Substitutions in a nanobody against an Lrp/AsnC family regulator

The target is an Lrp/AsnC family transcriptional regulator from the Stenosarchaea group.

Target sequence: MTVAYVLCVVSSGTEKETLDKLSQYDGVTDSFIVYGEYDIVLKIEVDSTDELRKFMTDVVRNIPAIERTTTLITI

Starting nanobody, numbered sequentially along the chain like the target: EVQLVESGGGLVQAGGSLRLSCAASGFTFEIKMTTWYRQAPGKEREWVAAILSDGGPLYADSVKGRFTISRDNSKNTVYLQMNSLKPEDTAVYYCNVFELIGEGYLQAYWGQGTQVTVSS

Predicted structure:
Amino acid sequence: MTVAYVLCVVSSGTEKETLDKLSQYDGVTDSFIVYGEYDIVLKIEVDSTDELRKFMTDVVRNIPAIERTTTLITI
Amino acid sequence: EVQLVESGGGLVQAGGSLRLSCAASGFTFEIKMTTWYRQAPGKEREWVAAILSDGGPLYADSVKGRFTISRDNSKNTVYLQMNSLKPEDTAVYYCNVFELIGEGYLQAYWGQGTQVTVSS
């Protein structure tokens, strides 16, 4: 099992819409709107690093409002 | 309001160790996550490590196996133990705290930074 946190910066005014899209995926086990430099924090729990990579490419990178991400992976 | 004090930076030779501290005070709610960032001159800020209120540590690939993040709840302090330091670890290190201010909402707070210099 792989646990990751993805910190997102999104286009102004898209925070709730983007969070709602991301929260639809079963691997997203927690999500937050952030006041500060980042706009969204996601907790991701998936079976493997391959599944995490697929989530990043198939979901996150296909959301135009997401301008920048930083991915943190647990041990 | 949350206030953060970083300390523990300094000058060390390559291969050496330092321990950074991030002491938090003034918070009203649970601190969900504390993170460390670093920024070297002329470079973008880089995330380094994080610790959760109820979870294990998170590390960037560049520091995994060398750095250890930990928490002392009695002092409301998060530590970053940095071992096997390299010149490329030279940077200002910042802590960033995420306070859980409501269901689904975080407030981020920043420290002032502490300088780490690793000489070859």
């Amino acid at each position: 099992m792989t646990v990751a946190y993805v910190l997102c910066v999104v286009s102004s005014g898209t925070e709730k819409e983007t969070l709602d899209k991301l929260s639809q995926y079963d691997g997203v086990t927690d999500s937050f709107i952030v006041y500060g430099e980042y706009d969204i924090v996601l907790k991701i729990e998936v079976d493997s690093t391959d599944e995490l990579r697929k989530f990043m490419t198939d979901v996150v990178r296909n959301i135009p409002a997401i301008e920048r991400t930083t991915t943190l992976i647990t041990i | 309001e949350v206030q953060l004090v970083e300390s523990g930076g300094g000058l060390v030779q390559a291969g050496g160790s330092l321990r950074l501290s991030c002491a938090a005070s003034g918070f009203t709610f649970e601190i969900k996550m504390t993170t460390w960032y670093r920024q070297a001159p002329g470079k973008e800020r880089e995330w380094v490590a994080a610790i959760l209120s109820d979870g294990g540590p998170l590390y960037a690939d560049s520091v995994k196996g060398r750095f250890t993040i930990s928490r002392d709840n009695s002092k409301n302090t998060v530590y970053l133990q940095m071992n096997s330091l390299k010149p490329e670890d030279t940077a200002v290190y910042y802590c960033n705290v995420f306070e859980l201010i409501g269901e689904g909402y975080l407030q981020a707070y920043w420290g002032q930074g502490t300088q780490v210099t690793v000489s070859s």

All structures and outcomes here are computed predictions, and none has been tested experimentally.

Round 1. As a result of L106R, much of the predicted affinity toward the target is lost. In the starting design, which is the current lead, L106 in CDR3 rests against target F32, V34 and V41, while its backbone hydrogen-bonds with the backbone of target I33 and Y35. The arginine variant has no reliable modelled pose. A long, charged side chain is probably a poor match for this hydrophobic patch.

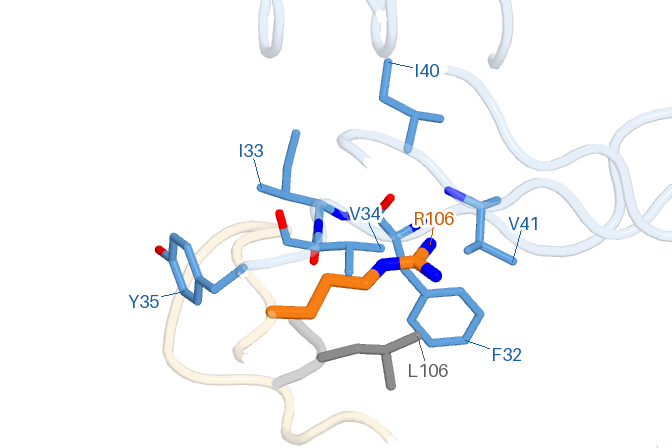
L106R overlaid on the earlier pose near target F32, I33, V34, Y35 and V41, with the old side chain gray, the new one orange and target residues blue. Each close-up shows one of several predicted models, with close polar atoms joined by dashes; the text counts only contacts that most of the models share.

Round 2. In the L106Y variant, the binder's predicted hold on the target is weaker. Tyrosine offers a nonpolar ring, but it is larger and more rigid than leucine and ends in a hydroxyl. No dependable pose emerges, so we can only infer that it fits less well among target F32, V34 and V41.

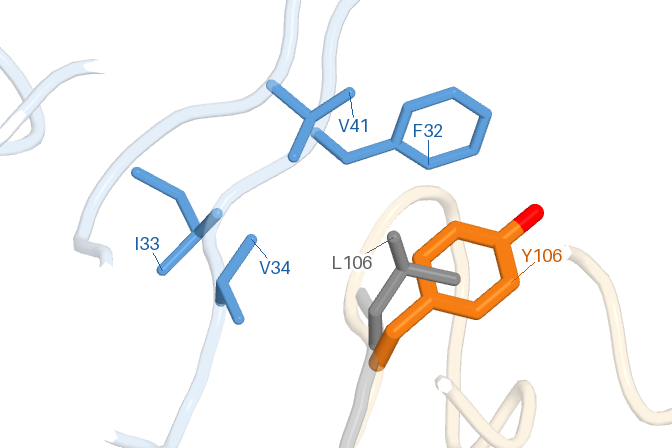
L106Y overlaid on the earlier pose, with target F32, I33, V34 and V41.

Round 3. Carrying L106K, the binder is expected to attach far less firmly. Like arginine, lysine brings a positive charge to a spot where leucine meets nonpolar target side chains, and again the binder's placement is uncertain. Taking a charge out of water is costly unless a partner compensates, which may be the difficulty for both.

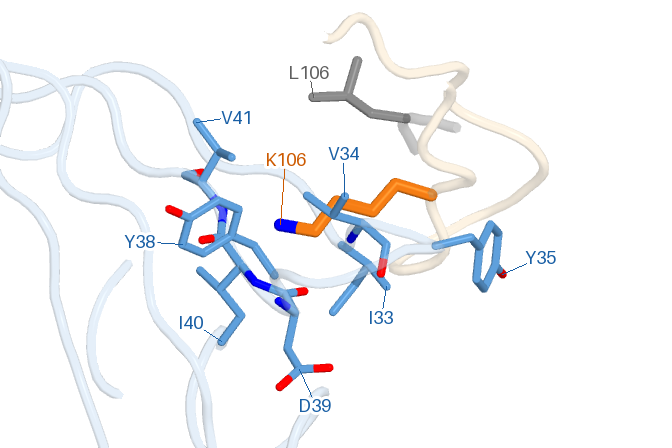
L106K overlaid on the earlier pose, with target residues including V34, Y35, D39 and V41.

Round 4. A quick pass on Y59M suggests no real change in predicted binding. Y59, in CDR2, only grazes target I73, and methionine does the same. Framework residue W47 loses its packing against target T70, with no evident cost. The tyrosine ring appears to contribute little in this design, and the current lead is retained.

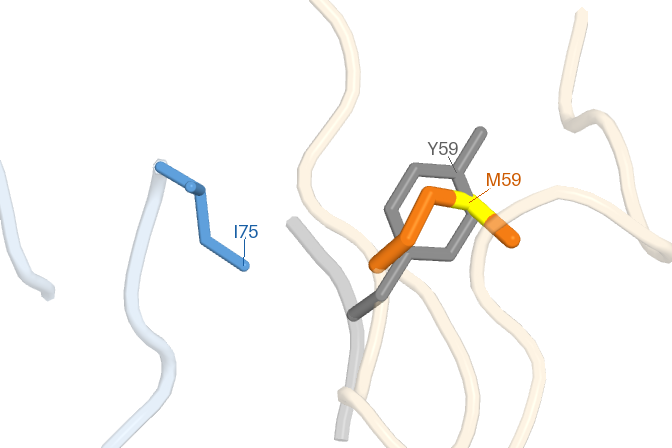
Close-up of L59's alternative, Y59M, with target I75.

Round 5. As a result of L106F, computed affinity toward the target drops. Phenylalanine has neither a charge nor a hydroxyl, yet it also leaves the complex without a trustworthy pose. Hydrophobicity alone therefore seems insufficient beside target F32, V34 and V41. The size and branched shape of leucine probably matter too.

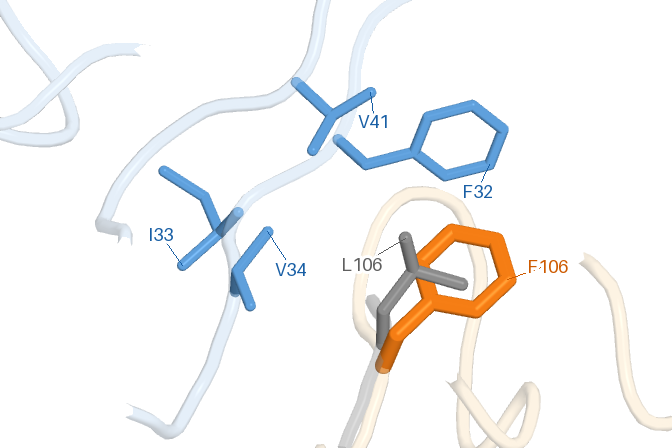
L106F overlaid on the earlier pose, with target F32, I33, V34 and V41.

Round 6. In the F98T variant, the modelled hold on the target is weaker. F98, in CDR3, lays its ring against target L7, V34 and Y38, sharing V34 with the binder's L106. With threonine, no pose can be assigned with confidence. This short, partly polar side chain likely cannot cover the nonpolar surface that phenylalanine does.

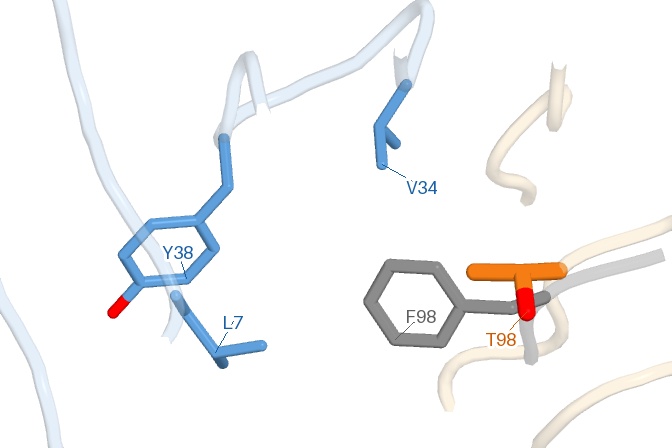
Close-up of F98T with target L7, V34 and Y38.

Round 7. Carrying Y105V, the binder is predicted to attach about as firmly as before. Y105, in CDR3, lies against target I33 and Y35, whereas the smaller valine keeps only the Y35 contact. The ring and its packing on I33 thus look dispensable, even though the neighboring binder position, 106, is so demanding. The substitution is not carried forward.

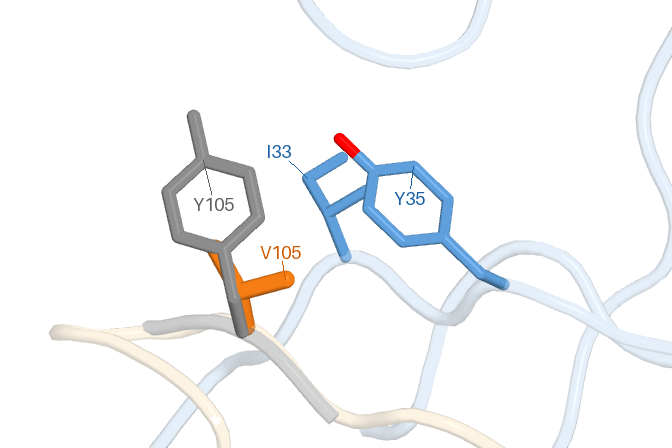
Close-up of Y105V with target I33 and Y35.

Round 8. On a quick pass, Y59L seems binding-neutral in the predictions. Tyrosine's glancing contact with target I73 gives way to leucine packing against target I75. Leucine and isoleucine are chemically well matched, but I75 ends the target chain, and contact at such an edge may be worth little. The starting design remains the current lead.

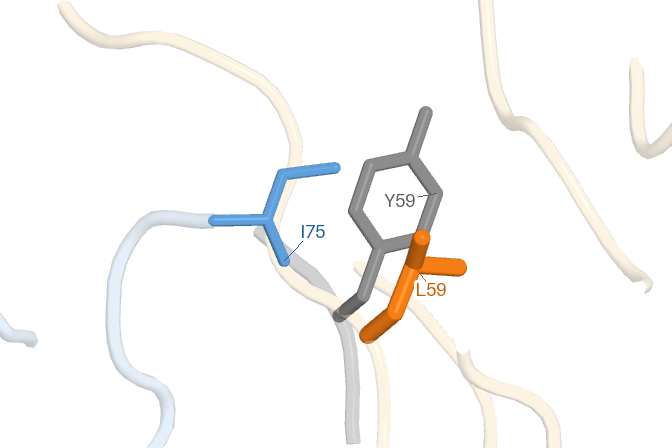
Close-up of Y59L with target I75.

Round 9. As a result of A108E, a great deal of predicted affinity is gained. A108, in CDR3, meets the target only through a backbone hydrogen bond with Y35. Glutamate keeps that bond, settles against target G36 and E37, and hydrogen-bonds to the backbone of target E37 and Y38. An acid next to E37 might look unpromising, but a carboxylate is a good acceptor for the backbone NH groups of a loop, and this probably explains the gain. Framework residues Y37 and W110 lose their packing on target Y38 and E37, respectively, a cost that is apparently outweighed. The A108E variant becomes the current lead.

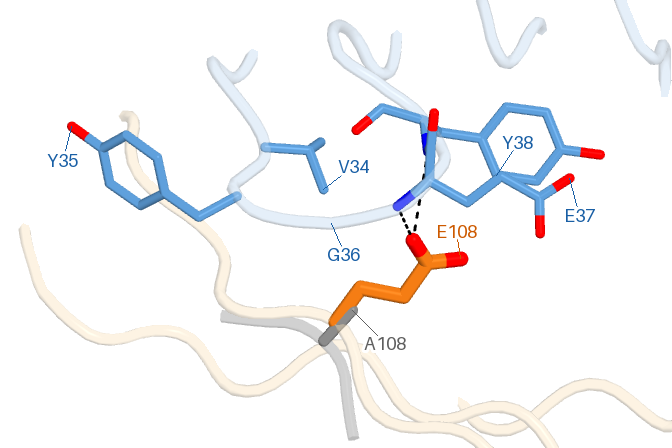
Close-up of A108E with target V34, Y35, G36, E37 and Y38.

Round 10. In the E108Y variant, the binder's computed hold on the target is much weaker than that of the current lead. The carboxylate that engages the backbone of target E37 and Y38 is replaced by a bulky ring, and no reliable pose remains. Tyrosine can form hydrogen bonds, but its hydroxyl presumably cannot stand in for glutamate at this loop. E108 stays.

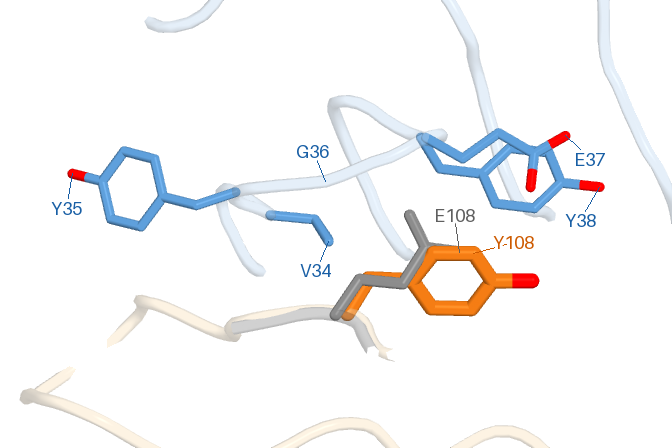
Close-up of E108Y with target V34, Y35, G36, E37 and Y38.

Round 11. Carrying Y105E, the binder is expected to attach more firmly. Tyrosine packs against target I33 and Y35. Glutamate gives up I33, still lies along Y35, and adds a hydrogen bond to it. Valine also gave up I33, with no predicted gain, so the new polar contact is the likely source of the improvement. The current lead is now A108E+Y105E.

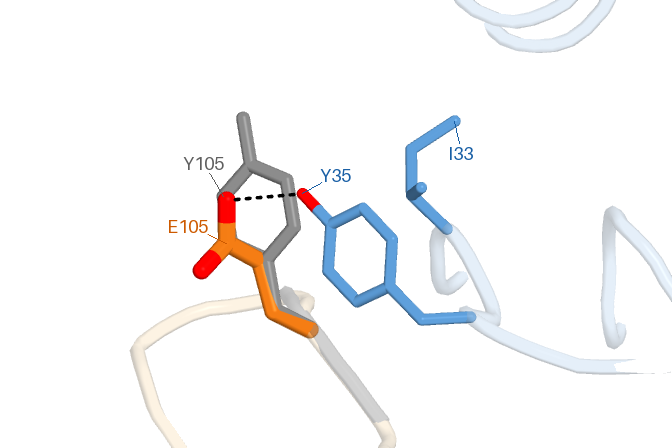
Close-up of Y105E with target I33 and Y35.

Round 12. A quick pass on Q107E points to badly impaired binding in the model. Q107, in CDR3, packs against target Y35 and hydrogen-bonds to its backbone, while glutamate hardly reaches that residue. The side chains have nearly the same shape, but only the amide of glutamine can donate a hydrogen bond to a backbone carbonyl, which may be what is needed here. The variant also brings the binder's E108 close to the like charge of target E37. Placing another acid between E105 and E108 may crowd too much negative charge into this stretch.

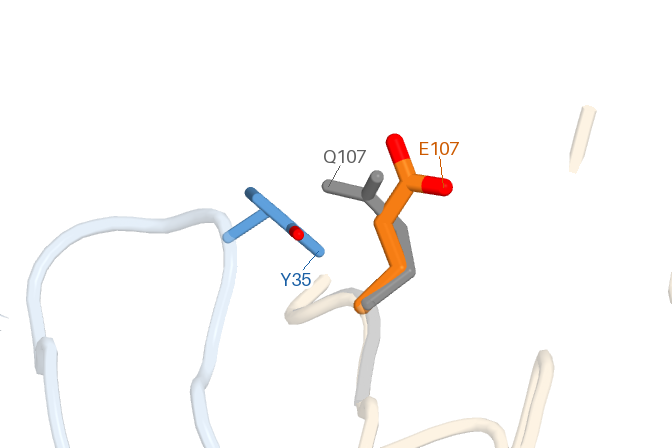
Close-up of Q107E with target Y35.

Round 13. As a result of Y59P, predicted affinity toward the target falls. In the current lead, Y59 makes a backbone hydrogen bond to target T74, which it did not make in the starting design. Proline keeps no steady contact with the target. Elsewhere in the binder, W47 loses target T70, L58 loses target L72, M33 picks up L72, and E108 moves near the like charge of target E37. Proline lacks a backbone NH and restricts the chain, so it may unsettle the local arrangement that supports the T74 bond.

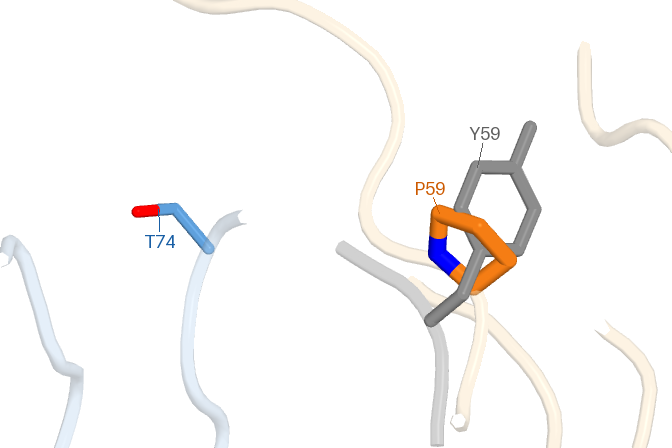
Close-up of Y59P with target T74.

Round 14. In the D54Q variant, the modelled hold on the target is far weaker. D54, in CDR2, only brushes target Y5, and glutamine has no lasting target contact. The hydrogen bond from the binder's Y59 to target T74 also disappears. The direct contacts of D54 do not explain so large a loss. Aspartate often stabilizes tight turns, so it may be helping to shape CDR2.

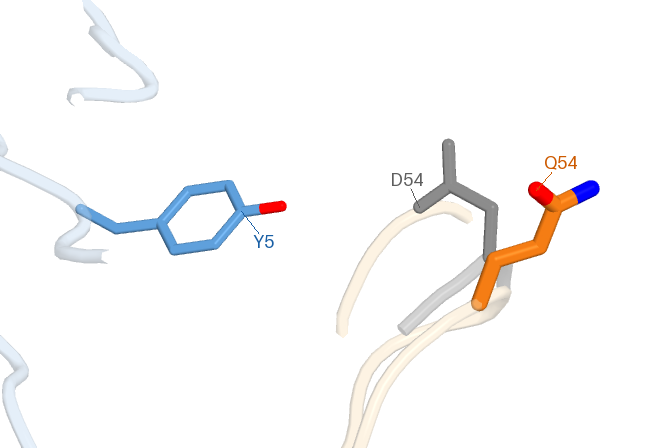
Close-up of D54Q with target Y5.

Round 15. Carrying Y59W, the binder is predicted to attach much less firmly. Tyrosine supports the backbone hydrogen bond to target T74, whereas the tryptophan variant yields no credible pose. Both residues are aromatic, but the larger indole may not be accommodated without displacing this part of the binder.

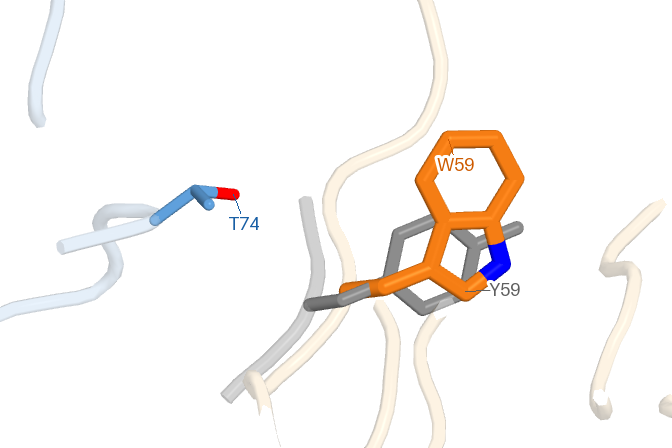
Close-up of Y59W with target T74.

Round 16. On a quick pass, L106G seems to hurt predicted binding. The binder adopts a different pose, in which glycine makes only faint contact with target I73. Position 106 loses both its packing on target F32, V34 and V41 and its backbone bonds with I33 and Y35. Glycine could in principle make those bonds, so the leucine side chain probably helps hold the backbone in place. Smaller, larger and charged replacements have all fared worse than leucine.

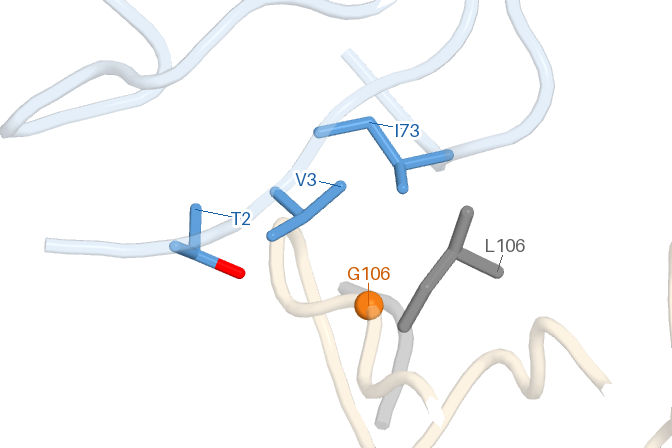
L106G with the earlier binder overlaid on the new pose, showing target T2, V3 and I73.

Round 17. As a result of F98Y, some computed affinity is lost. In the current lead, F98 packs against target L7, V34 and V41, and tyrosine retains V34 and V41 but not L7. The binder's E108 also loses its bond to the backbone of target Y38, and W47 loses target T70. A new contact between binder L58 and target Y5, and the easing of a like-charge approach between binder R45 and target R68, do not make up for this. Taken with F98T, the result suggests that the site prefers a large, wholly nonpolar side chain.

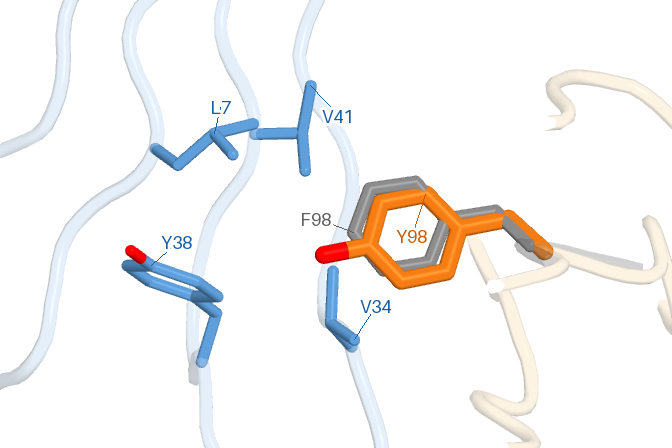
Close-up of F98Y with target L7, V34, Y38 and V41.

Round 18. In the E108F variant, the binder's expected hold on the target is far weaker. Phenylalanine has no side-chain atom able to reproduce glutamate's hydrogen bonds to the backbone of target E37 and Y38. As with tyrosine, the pose is uncertain. The two results suggest that this loop favors a flexible hydrogen-bond acceptor over an aromatic ring.

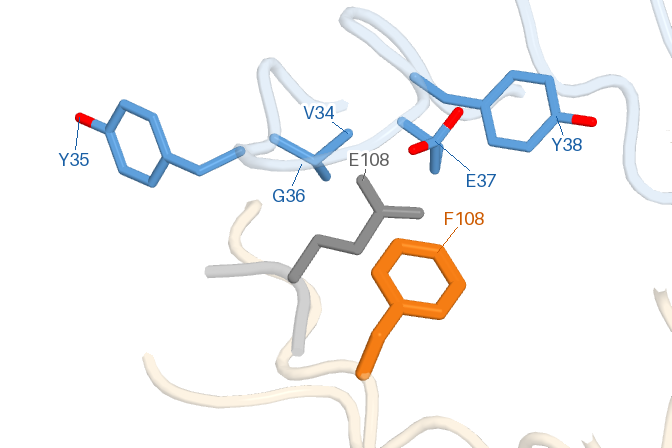
Close-up of E108F with target V34, Y35, G36, E37 and Y38.

Round 19. Carrying Y59S, the binder is predicted to attach less firmly. The backbone hydrogen bond to target T74 goes, and serine makes no consistent target contact. Framework residue K64 also loses its bond to the backbone of target I75, although the binder's L58 gains packing on T74. Serine has an ordinary backbone NH, so the side chain at 59 seems to matter indirectly, perhaps by positioning the chain. Methionine and leucine were tolerated, which would fit a need for moderate bulk, but they were tried before the T74 bond appeared.

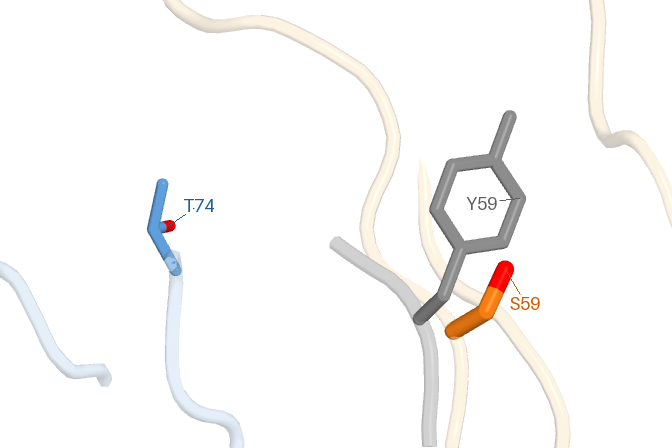
Close-up of Y59S with target T74.

The best design overall is A108E+Y105E. It has a confidently modelled interface and is predicted to bind far better than the starting nanobody.

Final sequence: EVQLVESGGGLVQAGGSLRLSCAASGFTFEIKMTTWYRQAPGKEREWVAAILSDGGPLYADSVKGRFTISRDNSKNTVYLQMNSLKPEDTAVYYCNVFELIGEGELQEYWGQGTQVTVSS

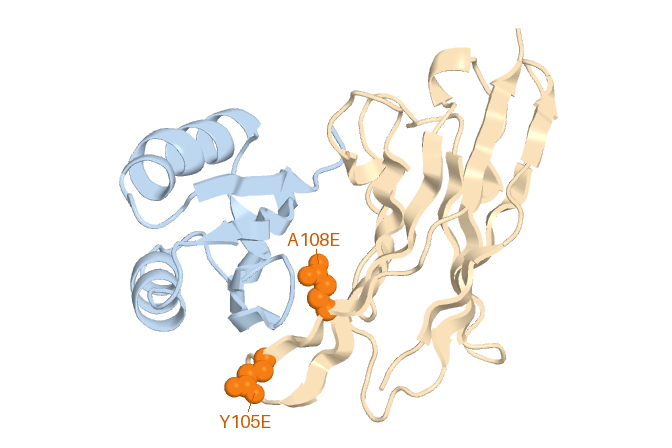
The whole final complex, with the target pale blue, the binder pale orange and the substituted side chains, E105 and E108, as orange spheres.

The predictions favor a binder whose CDR3 pairs its backbone with the target strand at I33 and Y35, through binder positions 104, 106 and 108, and covers the hydrophobic patch beside it. Leucine at 106 suits target F32, V34 and V41, and phenylalanine at 98 suits target L7, V34 and V41. The changes to avoid are charges, aromatic rings or glycine at 106, and threonine or tyrosine at 98.

The predicted gains come from polar contacts next to that patch. Glutamate at 108 engages the backbone of target E37 and Y38 and gives the largest improvement, while aromatic rings there fare very badly. Glutamate at 105 adds a hydrogen bond to target Y35. Acidity is not favored everywhere, however: position 107 does much better with glutamine, which bonds to the backbone of Y35.

Toward the target's C-terminal end, the modelled interface rests on binder W47, L58, Y59 and K64. Here the predictions favor keeping tyrosine at 59, with its backbone bond to target T74, and avoiding proline, serine and tryptophan. They also favor aspartate over glutamine at binder position 54, even though it scarcely meets the target.